Biochemist: A phenylalanine sits on a helix in this site, with other aromatics and several acidic residues nearby. The target is a DUF2293 domain-containing protein from Hyphomicrobiales, and the binder is a 90-residue minibinder.

The target sequence: MNAPTGRRRAIAKALTALLPVAPYSDMERIREDAASRHLKTLPPTIAVWLATVAHVRHVHTDYEKLLAEGYDRDAARFFVVNDINAWLTKWRATRLLDPDDDDA

The starting binder: MYREEVRRIRKMSPAEQIVELQKLLRDYRAKHREHPREYGIAALEVLIEGFEGARAEIRRSRDPEDRYGYRFLTSQIKSAKAELAAIRAQ

Predicted structure:
């Protein structure tokens, strides 16, 4: 079991590097998500990336609305990729989501 | 079912075709459950032809932006063909 300060520090560092100008509330939520049990076995940079994409998708896009309207998961994910990347670009993220990639 | 809609959609841009064909597929899936005869094999075949046409147009495009949907359409065609096969096996 990893010590909280070591991994938390690595997550915080990776998150600041990924999202230099994202709002504090988004940063805090992503940091919590990246530290979650489901991601704890992944390298911190990967956990931060996955948490970032998932956060933006669920909080800042119509992803869940599309699912509720009857689109399948792959379609809903595909239709929001450009929206996710618009948010990441606004935050000057160092990485963007590739629509043909299986990330997130 | 859907033949006029697909013909109209196929005149749109590749990005718009993807969005609109997905709306028709969603509509098909919702209505097939309630009206399997009217929204059956023939309707799904028309939708698959639409998706195949959209993918073929993207394959021929010189615009890199148009190519984003190729793998997605391939996955959707495969899924729709599996759905068609399942209906035929009933």
């Amino acid at each position: 079991m990893n010590a909280p300060t070591g991994r938390r520090r690595a997550i915080a560092k990776a998150l600041t590097a990924l999202l230099p100008v994202a709002p504090y509330s988004d940063m805090e939520r992503i940091r919590e998500d990246a530290a979650s049990r489901h991601l704890k076995t992944l390298p911190p940079t990967i956990a931060v990336w996955l948490a970032t994409v998932a956060h933006v998708r669920h909080v800042h896009t119509d992803y869940e609305k599309l699912l509720a309207e009857g689109y399948d998961r792959d379609a809903a994910r595909f239709f929001v990729v450009n929206d996710i990347n618009a948010w990441l670009t606004k935050w000057r993220a160092t990485r963007l989501l590739d629509p043909d990639d299986d990330d997130a | 079912m859907y033949r006029e809609e697909v013909r109209r959609i196929r005149k749109m841009s590749p990005a718009e075709q993807i969005v609109e064909l997905q709306k028709l597929l969603r509509d098909y899936r919702a209505k097939h459950r309630e009206h399997p005869r009217e929204y059956g094999i023939a309707a799904l075949e028309v939708l698959i032809e639409g998706f195949e046409g959209a993918r073929a147009e993207i394959r021929r495009s010189r615009d890199p932006e148009d190519r984003y949907g190729y793998r997605f359409l391939t996955s959707q065609i495969k899924s729709a063909k599996a759905e068609l096969a399942a209906i035929r096996a009933q």

How do they meet?

Structural biologist: Every structure and binding effect here is computed, and would take experiments to confirm. That phenylalanine is the target's Phe78. From binder helix 2, Ile18 rests on it, Gln22 lies against target Phe79, and Arg26 and Arg29 form salt bridges with target Glu69 and Asp72. From binder helix 4, Tyr68 meets target Pro99, Arg71 meets target Asp100, and Phe72 covers target Ala75 and Phe78.

Biochemist: In the first round, does the binder mutation F72L improve recognition of the target?

Structural biologist: No, predicted recognition worsens sharply. The binder's ring lies against target Ala75 and Phe78, and with leucine there is no reliable bound arrangement. Leucine is hydrophobic too, so the ring's size or flat shape may matter.

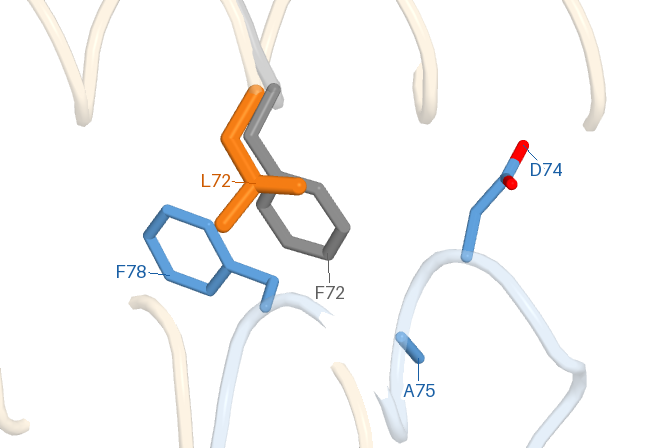
F72L overlaid on the earlier pose, with the old side chain gray, the new one orange, and target Asp74, Ala75 and Phe78 blue. Only one of the repeated predictions is pictured each time, with dashes for its possible hydrogen bonds; the text follows the consensus of the predictions, so the two can differ.

Biochemist: Tell me whether R26V raises binding.

Structural biologist: It does, by a large predicted margin, and this becomes the running best. Valine gives up the salt bridge to target Glu69 but keeps the contacts with the target's loop residues Gly70 and Tyr71. A compact nonpolar group may fit that loop better than a long, flexible, charged one.

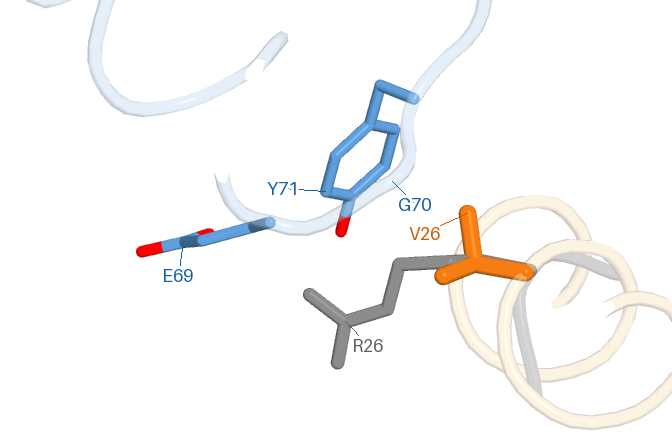
R26V beside target Glu69, Gly70 and Tyr71.

Biochemist: With Val26 carried forward, does Q22F weaken binding?

Structural biologist: Yes, it is predicted to. In the running best, binder Gln22 touches target Tyr71, Ala75 and Phe79, and phenylalanine touches the same residues. Some helix 4 contacts shift, but nothing clearly explains the loss.

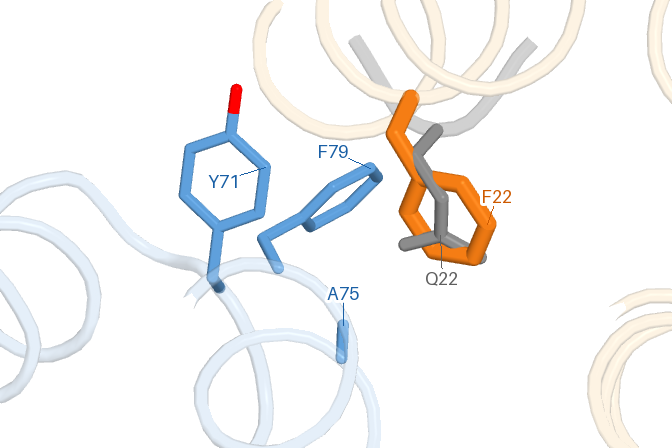
Q22F among target Tyr71, Ala75 and Phe79.

Biochemist: Would R29E with R71L compromise the binder's hold?

Structural biologist: Yes, severely, in the prediction, and the binder cannot be placed with confidence. Glutamate puts a negative charge where arginine pairs with target Asp72, while leucine's side chain cannot hydrogen-bond to the backbone of target Asp100. Either could be responsible.

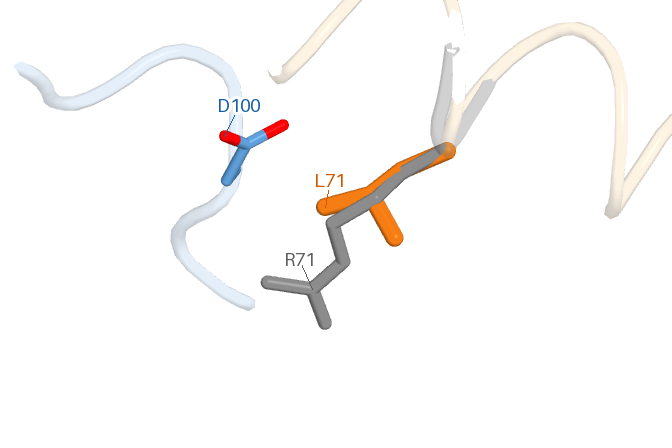
R71L overlaid on the earlier pose, near target Asp100.

Biochemist: Is V26F with R71Q harmful or helpful to the complex?

Structural biologist: Very harmful, as modelled, with no dependable pose. Phenylalanine may crowd target Gly70 and Tyr71, where valine fits, and glutamine has less reach toward target Asp100 than arginine, and no charge. This round cannot separate those effects.

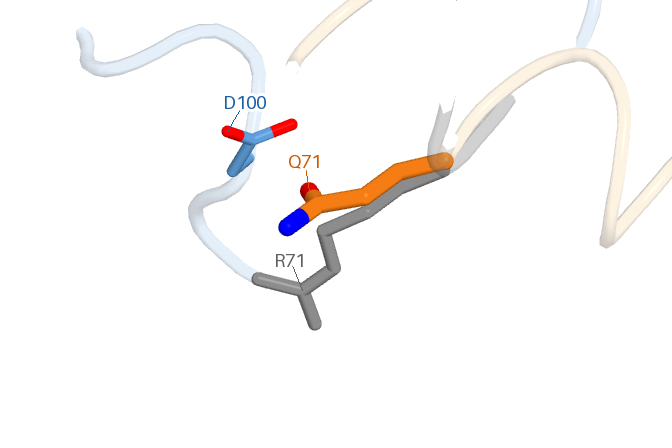
R71Q overlaid on the earlier pose, near target Asp100.

Biochemist: What is the expected outcome of I41A relative to the running best?

Structural biologist: Likely comparable, so it is not kept. The position is on binder helix 3, where neither isoleucine nor alanine makes lasting contact with the target. Binder Arg71 trades its backbone hydrogen bond to target Asp100 for a salt bridge, without evident benefit.

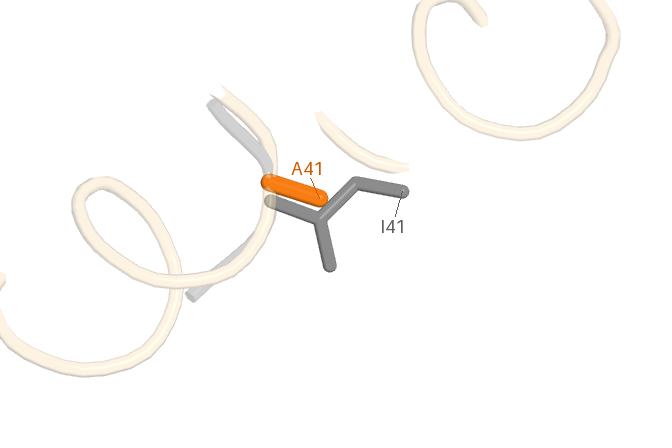
I41A, with no target residue close enough to draw.

Biochemist: Does K23L confer better recognition?

Structural biologist: No, computed recognition is far worse, and no convincing complex forms. Binder Lys23, on helix 2, only grazes target Tyr71, so its contacts don't explain a loss this large.

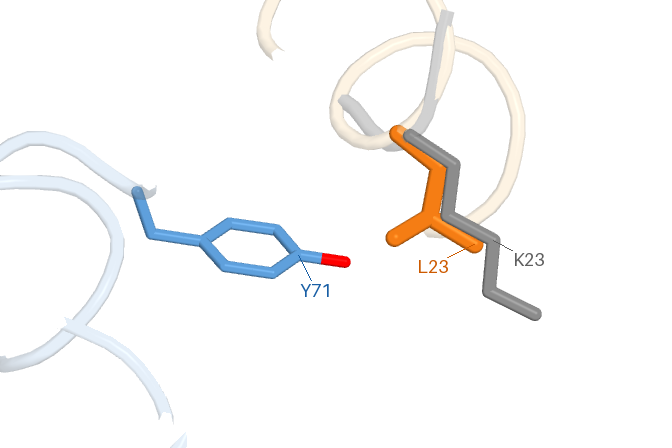
K23L overlaid on the earlier pose, near target Tyr71.

Biochemist: Do V26H and S75N together raise binding?

Structural biologist: They don't; they greatly lower predicted binding and leave the pose uncertain. Histidine brings a polar ring to valine's place against target Gly70 and Tyr71. Asparagine enlarges a helix 4 serine that just brushes target Asp74. Either may fit poorly.

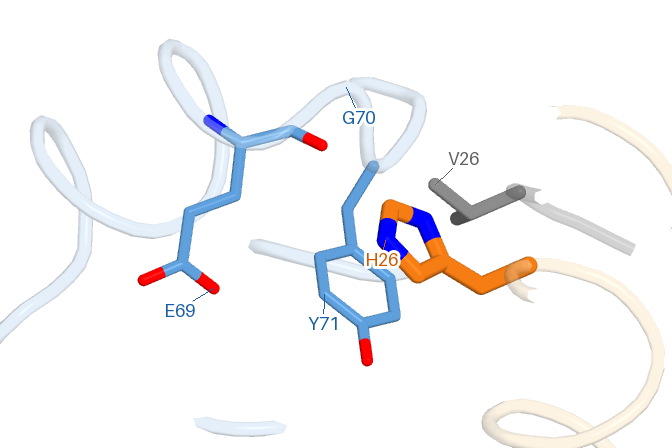
V26H beside target Glu69, Gly70 and Tyr71.

Biochemist: Does Q22F with F72Y weaken binding?

Structural biologist: Yes, drastically, by the prediction, with no trustworthy placement. Both original side chains touch target Ala75, and both replacements are larger. Q22F alone costs less, which suggests that tyrosine's hydroxyl adds to the trouble.

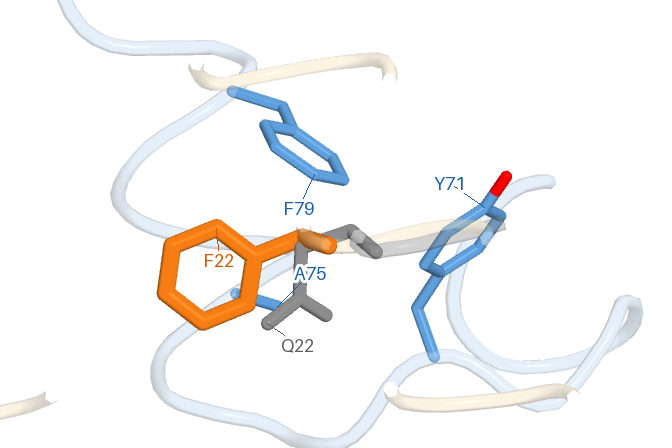
Q22F with target Tyr71, Ala75 and Phe79.

Biochemist: Would F72H be likely to compromise the hold?

Structural biologist: Yes, the expected hold is much weaker. Histidine still sits against target Ala75 and Phe78, as phenylalanine does. Its smaller, more polar ring probably makes a poorer partner for that nonpolar surface, even with the same neighbours.

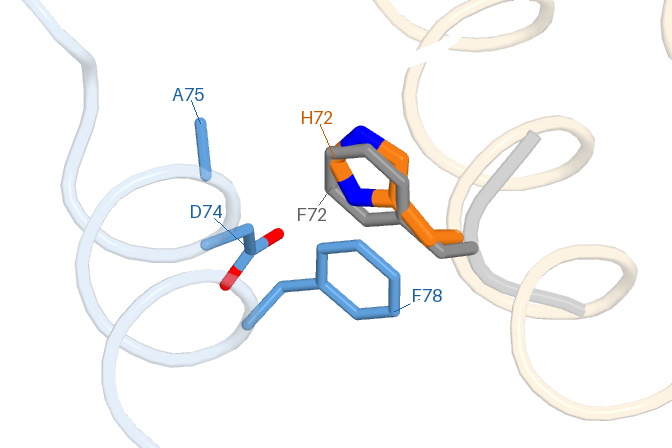
F72H beside target Asp74, Ala75 and Phe78.

Biochemist: Is V26Y helpful or harmful?

Structural biologist: Strongly harmful, as computed. Valine's fit against target Gly70 and Tyr71 gives way to an unresolved pose. This time a ring at binder position 26 is the only mutation, supporting the idea that the loop suits a compact aliphatic side chain.

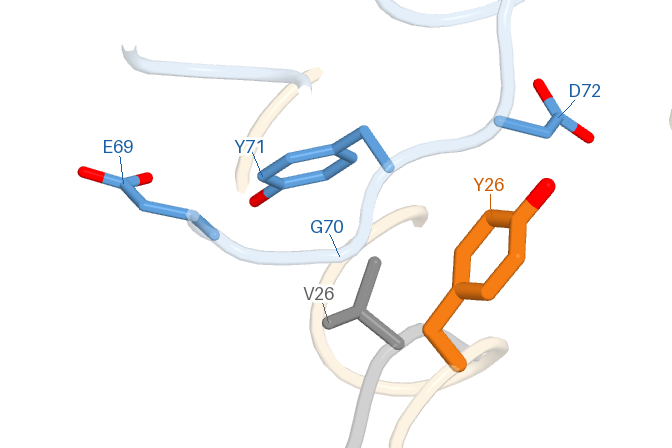
V26Y beside target Glu69, Gly70, Tyr71 and Asp72.

Biochemist: Give me the expected outcome of F72E with S75R.

Structural biologist: Likely far weaker than the running best, with no credible docking. Glutamate replaces the ring on target Ala75 and Phe78 with a charge that is costly to bury and near target Asp74. Arginine might suit that aspartate, but its own effect can't be read here.

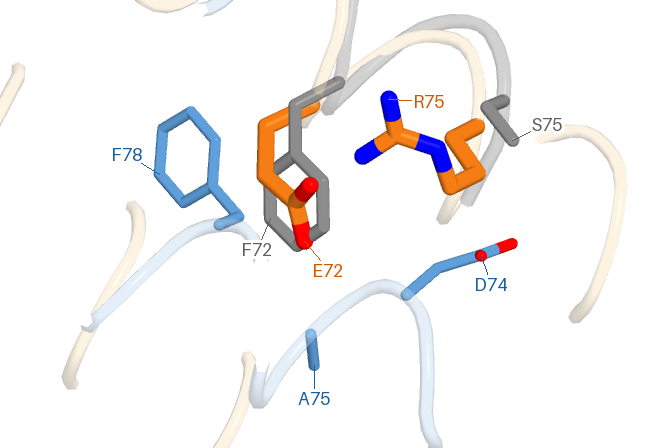
F72E and S75R overlaid on the earlier pose, with target Asp74, Ala75 and Phe78.

Biochemist: Does F72N improve recognition?

Structural biologist: No, modelled recognition falls steeply, and the binder's position is unclear. A small polar amide presumably cannot replace the broad nonpolar face that phenylalanine offers target Ala75 and Phe78.

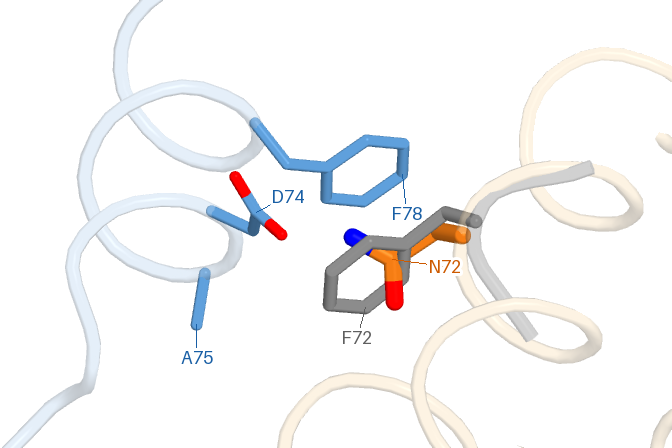
F72N overlaid on the earlier pose, with target Asp74, Ala75 and Phe78.

Biochemist: Say whether F72Y alone raises binding.

Structural biologist: It doesn't; it lowers predicted binding, though less than the other single mutations here. Tyrosine preserves the contacts with target Ala75 and Phe78. The six-membered ring probably retains much of the fit, while the hydroxyl may be awkward to accommodate.

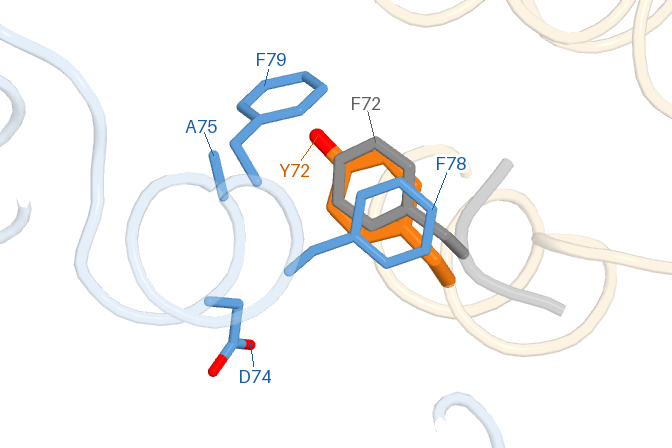
F72Y beside target Asp74, Ala75, Phe78 and Phe79.

Biochemist: Does Y68W with S75R weaken binding?

Structural biologist: No, it strengthens predicted binding, and both join Val26 in the running best. Tryptophan keeps tyrosine's contacts with target Phe78 and Pro99 and also reaches Val81. Arginine lies along target Asp74 and forms a salt bridge where serine hardly makes contact.

Binder Phe72 and Gln76 also engage that aspartate, the latter by a hydrogen bond, and binder Arg71 switches from a backbone hydrogen bond to a salt bridge with target Asp100. Wider nonpolar coverage and better charge pairing could both contribute, so neither mutation gets sole credit.

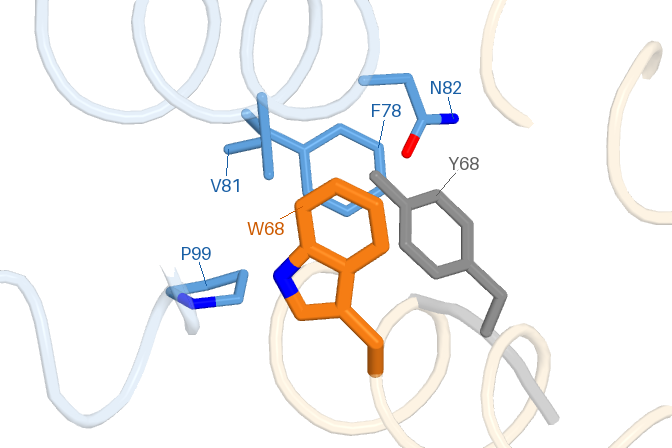
Y68W among target Phe78, Val81, Asn82 and Pro99.

Biochemist: Would W68M with F72L compromise that hold?

Structural biologist: Yes, it is expected to loosen. Methionine keeps tryptophan's partners, but leucine loses target Ala75. Despite new contacts, including a hydrogen bond from binder Glu65 to target Asn82, the salt bridge to target Asp100 and the hydrogen bond to target Asp74 disappear. The two rings may simply cover the surface better.

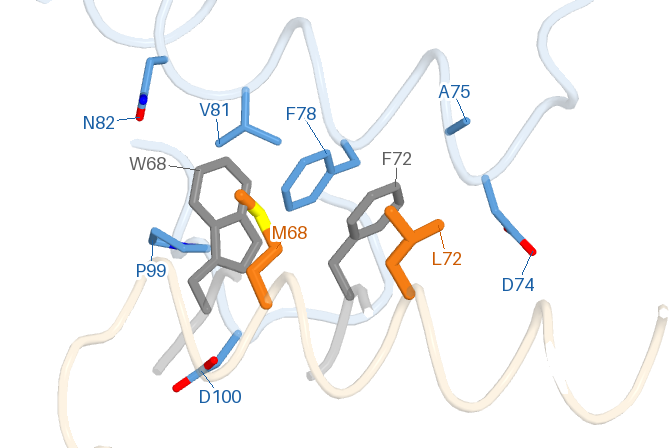
W68M and F72L with target Asp74, Ala75, Phe78, Val81, Asn82, Pro99 and Asp100.

Biochemist: Is I18A with F72I harmful or helpful?

Structural biologist: Predicted to be very harmful, with no settled bound arrangement. Alanine shortens a side chain that now rests on target Phe79, and isoleucine removes the ring against target Asp74, Ala75 and Phe78. Nonpolar packing probably suffers on both binder helices.

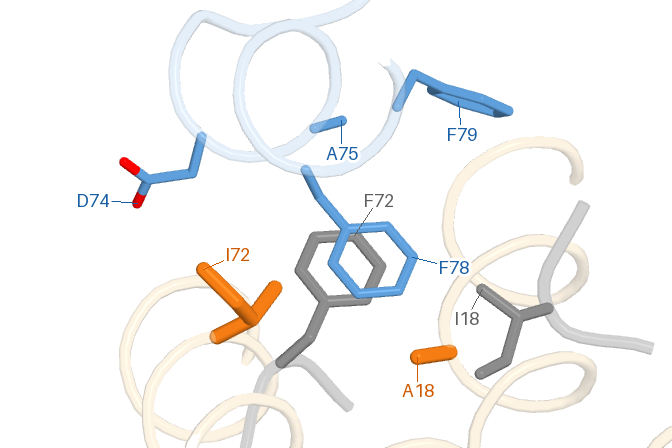
F72I and I18A with target Asp74, Ala75, Phe78 and Phe79.

Biochemist: How is V26I with R75L expected to compare with the running best?

Structural biologist: About level in predicted binding, so neither is kept. Isoleucine meets target Gly70 and Tyr71 as valine does. Leucine still leans on target Asp74, although the salt bridges to it and to target Asp100 are gone. Binder Gln22 gains a hydrogen bond to target Asp72, and binder Arg67 reaches target Pro99. Gains may offset losses, or packing at binder position 75 may matter more than charge.

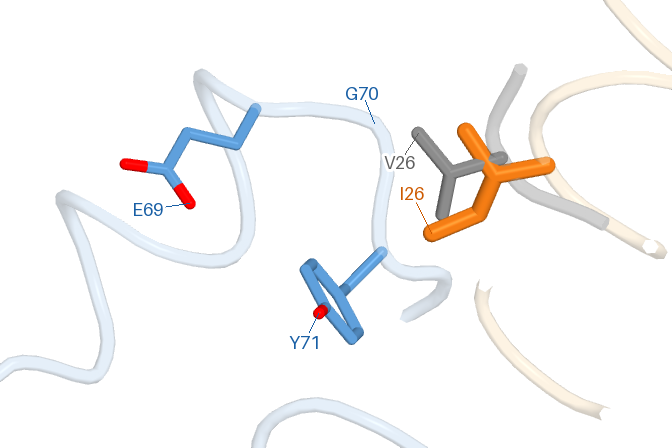
V26I beside target Glu69, Gly70 and Tyr71.

Biochemist: Does R75N confer improved recognition?

Structural biologist: No, predicted recognition worsens greatly, and no reliable pose remains. Asparagine lacks arginine's charge and reach toward target Asp74. Charge alone seems an insufficient reason, since designs with serine or leucine there do dock. Asparagine's poor fit to helices may contribute.

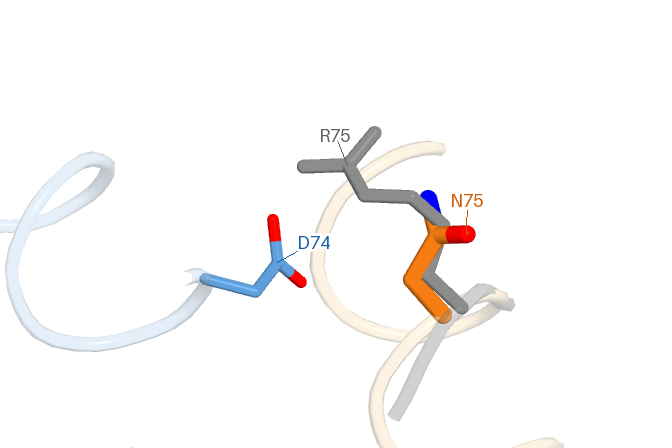
R75N overlaid on the earlier pose, near target Asp74.

Biochemist: Which design ranks highest overall?

Structural biologist: The one carrying R26V, Y68W and S75R. It is predicted to bind far better than the start, with a confidently modelled interface.

Its sequence: MYREEVRRIRKMSPAEQIVELQKLLVDYRAKHREHPREYGIAALEVLIEGFEGARAEIRRSRDPEDRWGYRFLTRQIKSAKAELAAIRAQ

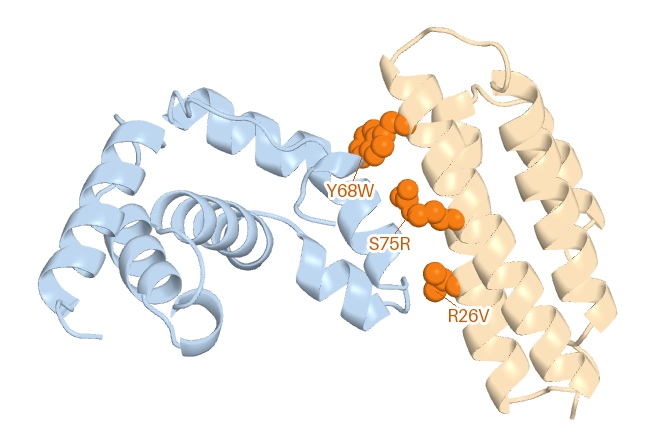
The whole final complex, with the target pale blue, the binder pale orange, and side chains that differ from the start as orange spheres.

Biochemist: So what does this target want from a binder?

Structural biologist: The predictions favor aromatic packing around target Phe78, bordered by partners for the target's aspartates. On binder helix 4, that means phenylalanine at 72 and tryptophan at 68 together with arginine at 75, though leucine at 75 is tolerated alongside V26I. Binder Arg29, Arg71 and Arg75 pair with target Asp72, Asp100 and Asp74 respectively, and binder Gln76 hydrogen-bonds to target Asp72 and Asp74.

On binder helix 2, they favor a branched aliphatic residue such as valine at 26 against the target loop, Ile18 and Gln22 against target Phe79, and keeping Lys23, for reasons the contacts don't reveal. In the binder, they argue against arginine or rings at 26, phenylalanine at 22, asparagine at 75, replacing Arg29 and Arg71 together, and every substitute tried for Phe72.